User: How does a small binder grip a site where exposed hydrophobic side chains lie among charged ones? The target is a DUF6415 family natural product biosynthesis protein from Streptomyces.

Target: MVTVTGSATTHPALAGYVCNDTATVRRALAGLRRSLAAEAVTDQVYSDLNAVLDWHADPTSDQILLITERLRATTVLLIGVVPRLVHPYPTEAMLRLLDVSARHPQPDETLGHVRRLALAVLSVLDLLGDAAP

Starting minibinder: MSEPKRKILSKGKSAGFSEFEIRILEALLNGDPEEAVEALAEEFRKGSIDDETIDRAGTFLYENIDLLSPEDRREVLEAFVEFMRLLQELR

Co-folded model of the target and the binder:
Amino acid sequence: MVTVTGSATTHPALAGYVCNDTATVRRALAGLRRSLAAEAVTDQVYSDLNAVLDWHADPTSDQILLITERLRATTVLLIGVVPRLVHPYPTEAMLRLLDVSARHPQPDETLGHVRRLALAVLSVLDLLGDAAP
Amino acid sequence: MSEPKRKILSKGKSAGFSEFEIRILEALLNGDPEEAVEALAEEFRKGSIDDETIDRAGTFLYENIDLLSPEDRREVLEAFVEFMRLLQELR
């Protein structure tokens, strides 16, 4: 039996709502690679999460559109993978992910939307990393 | 059943979904995950449950969920995640 001890260090951040720890994102993705779900997540997903979640990120409108589309594709893969690998089924995290992913933001809300989508994807990826054998 | 929900079911039938898969989709579209589980349990008693069938139905629902109003979409997604939770308990 393999026990994964996930340690998400929450830094006291004055902003409080933007992840500025790329090591945490890399850790979640590395955990995912140890499972059958690793095929669902590519280096591109890792890059996309950093591109919108870094505190200093300033993605262009074209990047926001592309990243949104790719994170929606990742959501489809997670639909199939999560019930096999995460126990108990993470109802709240998946509902949040699916709800955000299905929304189509107004043009002036696209950055906020893609950041919420990225956070929802990261939350689920973190659960997959904790569940990896 | 609302017209967008009937459109989703019609698309499923045209895509070749079985009566079993259509029953699951209809139950989820009606916000009734327990009925979806009952359909699954009946098919299990007939001798097979295929993970690909469940994945296919779930993916189809997600890909067509934007045809629903935001309120219906939320209700259907709630039913879907509850169905996945209940399904996991069957295994």

Expert: It must cover the nonpolar surface without burying unpaired charges. All structures and outcomes here are computed, with no experimental confirmation. Each candidate mutates the parent sequence, the best binder so far, which stays in place unless I say otherwise.

User: Is the I49V-containing candidate, I49→V + T59→V, worse at binding than the start?

Expert: No, it is predicted to be better and becomes the parent sequence. On helix 4, T59 only grazes target V76, whereas V59 packs against V76 and I79. Replacing a hydroxyl with a methyl plausibly suits that greasy patch, though the loop mutation at 49, without steady contact, may contribute.

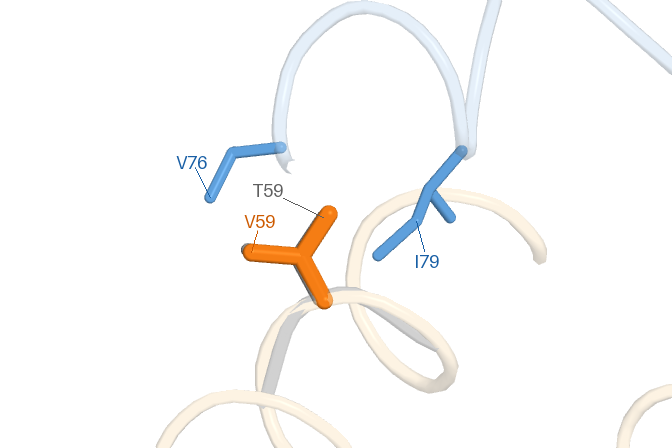
T59→V beside target V76 and I79, with the old side chain gray, the new orange and target residues blue. Throughout, dashed lines are the polar contacts of just the one model drawn; the text goes by what most predictions agree on, which may be fewer bonds.

User: Does D66→V + M84→D improve affinity?

Expert: No, predicted affinity drops sharply, and no reliable pose emerges. D66 is peripheral, but M84, on helix 5, rests against target P83 and Y89, where burying a carboxylate is probably costly.

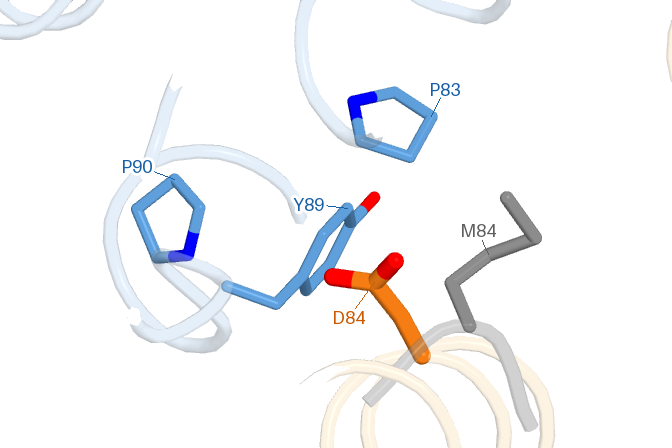
M84→D overlaid on the parent pose, near target P83, Y89 and P90.

User: How would R74→F + L77→F change engagement?

Expert: Modelled engagement is essentially unchanged. F74 keeps target L95 but gives up the salt bridge to D99, while F77 adds A102 to leucine's partners, L98 and D99. Extra packing may offset the lost bridge.

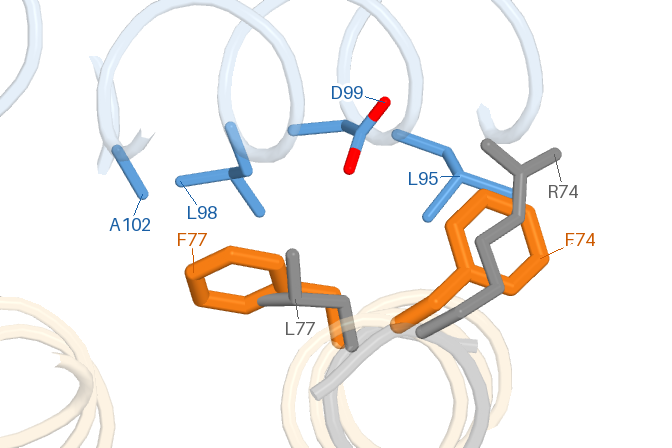
R74→F and L77→F with target L95, L98, D99 and A102.

User: Does K13→R + D66→S + F80→Y damage the interface?

Expert: No, predicted binding benefits, making this the parent sequence. Y80 keeps target L98 but loses I79, and binder Y62 gains target A102. Position 66 still only brushes the target, and 13 has no steady contact, so no single mutation earns the credit.

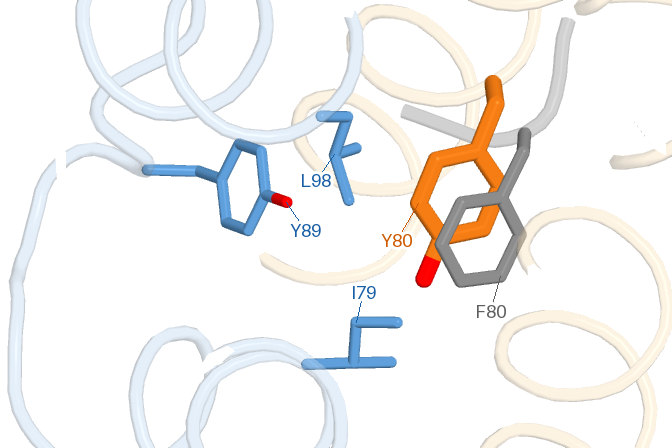
F80→Y with target I79, Y89 and L98.

User: Does Y80→L + V81→L make the binder stick better?

Expert: No, predicted binding is far worse, with no dependable pose. In the parent, Y80 covers target L98, and V81 nestles among Y89, T91, M94 and L95. Both replacements are hydrophobic, suggesting a problem of shape: a lost ring, a crowded pocket, or both.

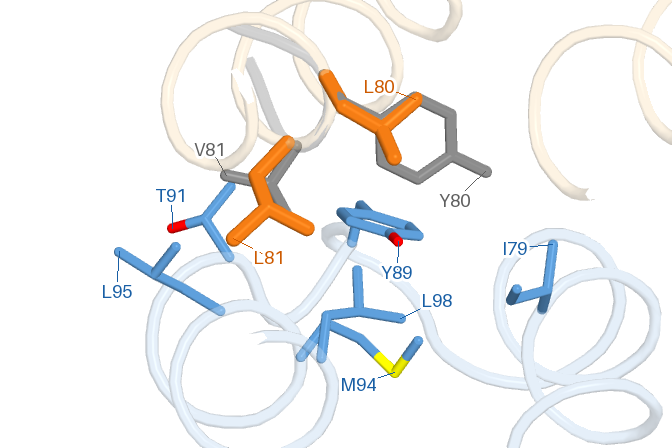
Y80→L and V81→L overlaid on the parent pose, near target Y89, M94, L95 and L98.

User: Would L77→E + E78→D count as affinity-maturing?

Expert: No, computed affinity erodes badly, and the model cannot place the binder confidently. Glutamate would bring negative charge to where L77 meets target L98 and the acidic D99. The shorter D78 might also lose target L95.

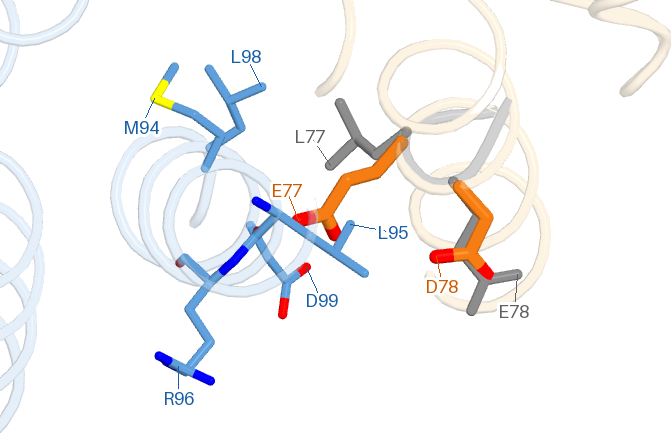
L77→E and E78→D overlaid on the parent pose, near target L95, L98 and D99.

User: Is S10→E + G12→A worse than the parent sequence?

Expert: No, it is predicted to be equivalent. Both sit on helix 1, without steady target contact before or after.

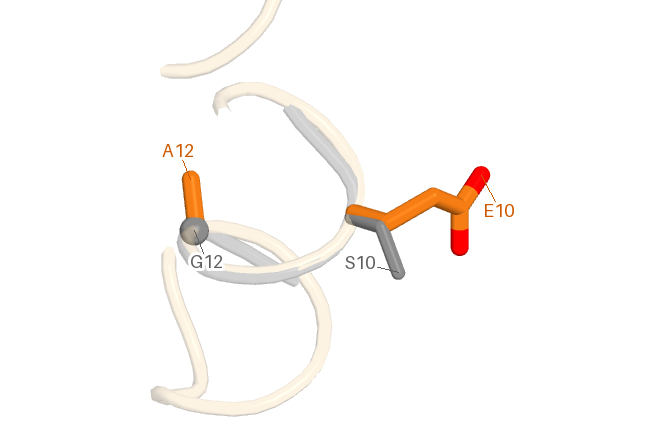
S10→E and G12→A, with no target residue close enough to draw.

User: Does V59→E + R74→W + M84→I raise affinity?

Expert: No, predicted affinity drops. E59 keeps target V76 but loses I79, W74 forfeits the D99 salt bridge, and I84 retains methionine's partners. Binder Q88 also loses target P88. Since an earlier candidate tolerates losing that bridge, I suspect the charge at 59.

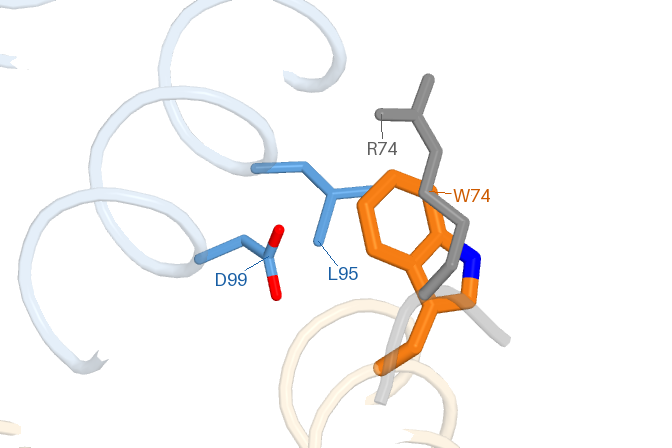
R74→W with target L95 and D99.

User: What does R73→K + V81→A + Q88→S do to engagement?

Expert: It greatly weakens modelled engagement and changes the pose. K73 pairs with target D99, but A81 retains only Y89 from valine's pocket. Q88 hydrogen-bonds to the target backbone at P83, V86 and Y89; S88 lies against R84 instead. Shortening both side chains probably removes anchors.

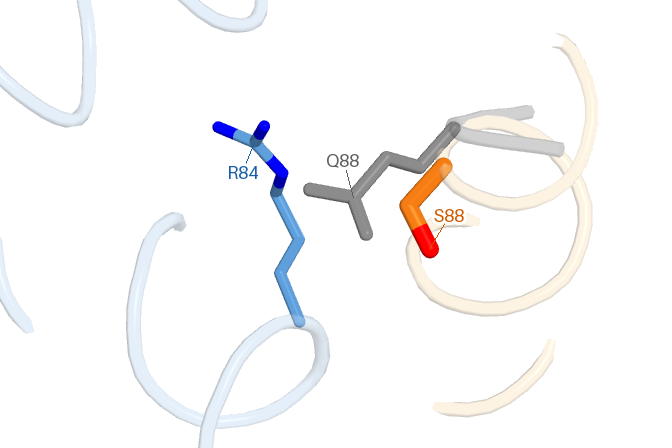
Q88→S near target R84, with the old binder overlaid on the new pose.

User: Does V81→A + R85→S + L90→A harm the interface?

Expert: Yes, predicted binding suffers heavily. A81 merely skims target Y89 and T91, and S85 keeps Y89 but loses T91. The pose shifts, bringing binder A90 against target L14 and Y17. Alanine again seems too small at 81, though it is never tested alone.

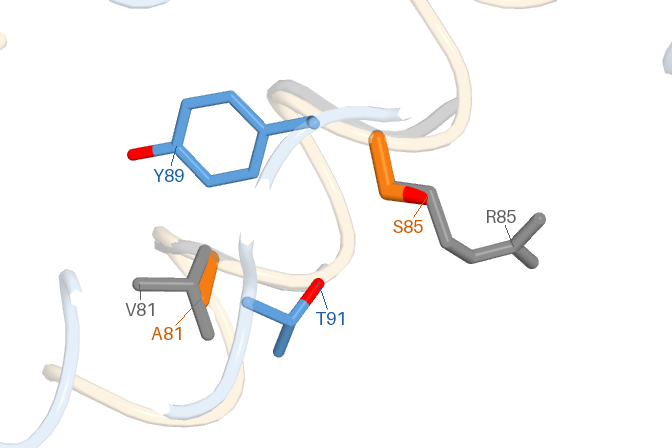
V81→A and R85→S near target Y89 and T91, with the old binder overlaid on the new pose.

User: Does R74→K + R85→K + R91→K make it stick better?

Expert: No, predicted binding stays roughly level. K85 preserves packing on target Y89 and T91, and position 91 has no steady contact. K74 hardly reaches target D99, again suggesting that this salt bridge is dispensable.

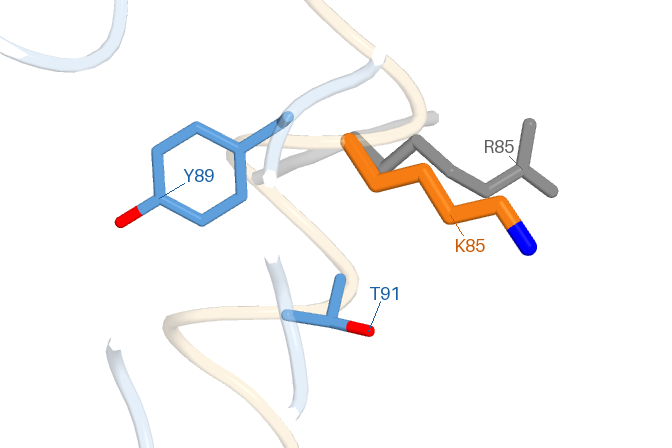
R85→K with target Y89 and T91.

User: Is Y80→H + E89→A affinity-maturing?

Expert: No, computed affinity erodes steeply. H80 only grazes target I79 and L98, the pose shifts, and binder Y62 loses target A102. As binder position 89 makes no steady contact, the likelier cause is histidine's smaller, more polar ring.

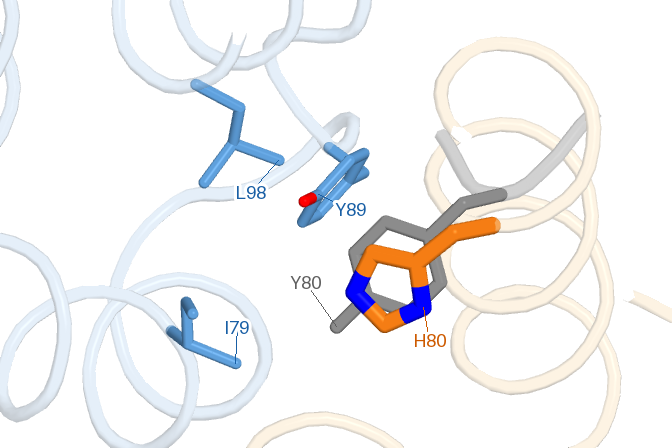
Y80→H with target I79, Y89 and L98.

User: Does Y62→F + L77→F + M84→L bind worse?

Expert: Yes, far worse by prediction, with no credible pose. Y62 spans target T75, V76, I79, L98, S101 and A102, and phenylalanine cannot make its hydrogen bond to S101. F77 is tolerated in an earlier candidate, so suspicion falls on that missing hydroxyl or on L84's fit against target P83 and Y89.

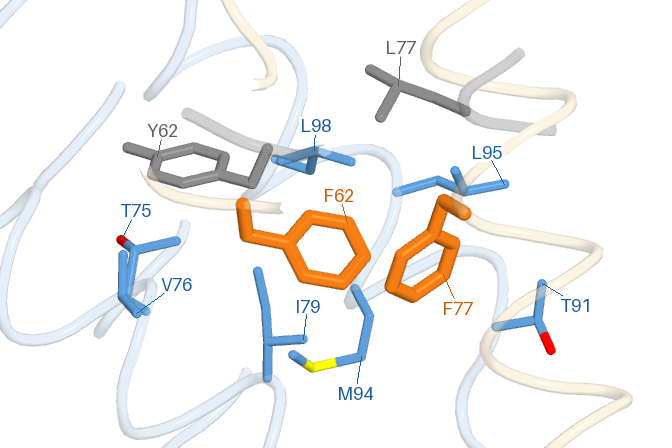
Y62→F and L77→F with target V76, I79, L95 and L98.

User: Does A27→G + L86→I improve affinity?

Expert: No, predicted affinity is steady. Neither position, on helices 2 and 5, keeps contact with the target, and binder Q88 loses target P88 at no evident cost.

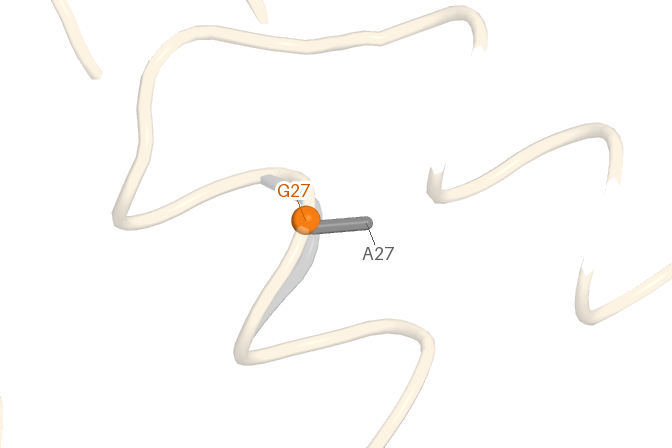
A27→G, with no target residue near enough to show.

User: How would F20→E + I65→V alter engagement?

Expert: It strengthens modelled engagement and becomes the parent sequence. Position 20, on helix 2, has no steady contact, and V65 just brushes target A102, as isoleucine does. Binder D51 gains a salt bridge to target R84, but the mutated residues' own contacts don't explain the improvement.

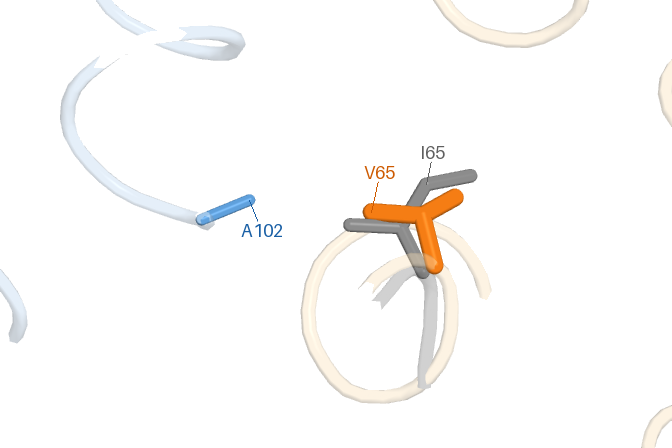
I65→V near target A102, with the old binder overlaid on the new pose.

User: Does A27→G + S48→T + V81→T damage the interface?

Expert: No, binding is expected to hold. Positions 27 and 48 make no steady contact, and T81 keeps all of valine's partners, although binder R85 loses target T91. Threonine shares valine's branched shape, so fit seems to matter more here than strict hydrophobicity.

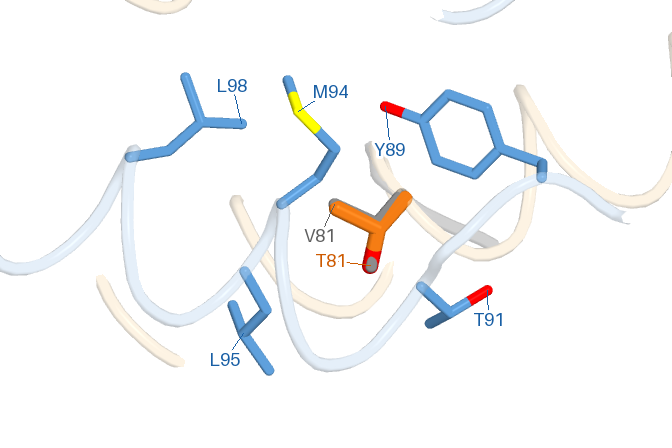
V81→T among target Y89, T91, M94, L95 and L98.

User: Does L77→N + Q88→S make the binder stick better?

Expert: No, predicted binding is much worse. N77 keeps target L98 and hydrogen-bonds to D99, but binder R73 loses its D99 salt bridge. S88 scarcely touches target Y89 and loses glutamine's hydrogen bonds to that loop. Serine is probably too short, and asparagine may cover L98 poorly.

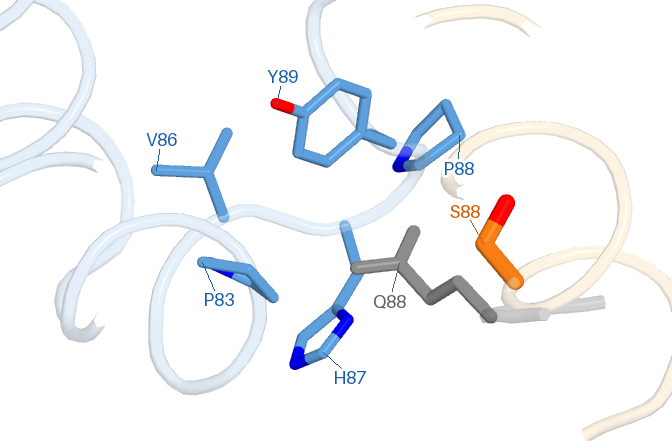
Q88→S with target P83, V86, H87, P88 and Y89.

User: Would V65→F + R73→W mature affinity?

Expert: No, computed affinity erodes. F65 packs against target A102 and H104, and W73 against A102. Removing R73 ends a like-charge approach to target R103 but also the D99 salt bridge, and binder R85 loses target Y89. The added bulk apparently fails to compensate.

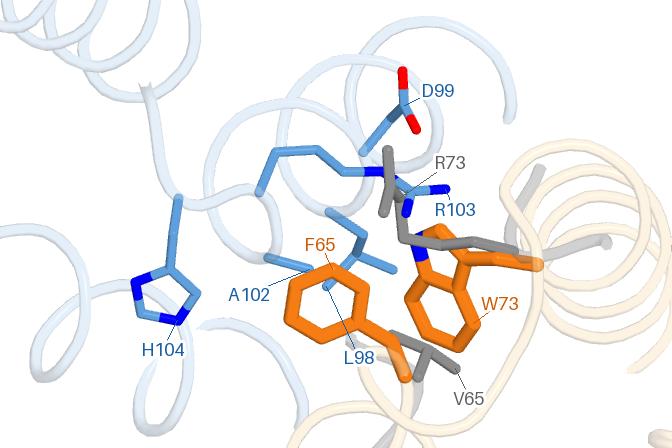
V65→F and R73→W with target D99, A102, R103 and H104.

User: Which design comes out best, and what does this target want?

Expert: The best carries K13→R + F20→E + I49→V + T59→V + I65→V + D66→S + F80→Y. It has a confident modelled interface and is predicted to bind far better than the start.

Final binder: MSEPKRKILSKGRSAGFSEEEIRILEALLNGDPEEAVEALAEEFRKGSVDDETIDRAGVFLYENVSLLSPEDRREVLEAYVEFMRLLQELR

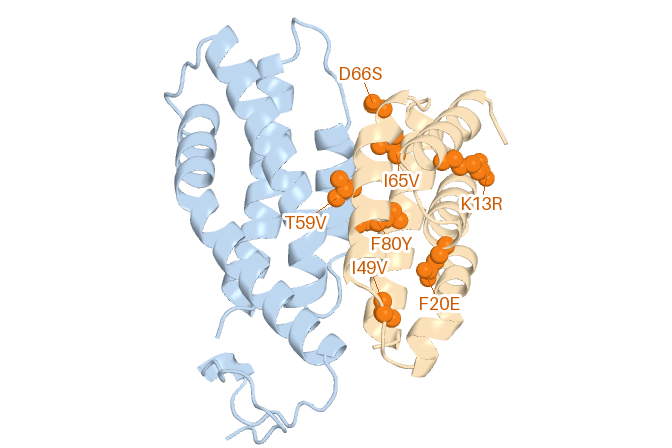
The final complex, with the target pale blue, the binder pale orange and mutated side chains as orange spheres.

The predictions favor a close-fitting, largely nonpolar face on binder helices 4 and 5, though grouped mutations leave individual roles inferred. On helix 4, they favor valine at 59 against target V76, and tyrosine at 62, packing broadly and hydrogen-bonding to target S101.

On helix 5, they favor leucine or phenylalanine at 77 and tyrosine or phenylalanine at 80, both over target L98. Position 81 suits valine or threonine, and 84 suits methionine against target P83 and Y89. Glutamine at 88 reaches the target's loop backbone, with arginine or lysine at 85 lying along target Y89.

Around this core, binder D51, D55 and R73 pair with target R84, R34 and D99 respectively, while position 74 is more forgiving. The predictions argue against acidic residues at 59, 77 or 84, smaller side chains at 80 or 88, alanine or leucine at 81, and bulky aromatics together at 65 and 73.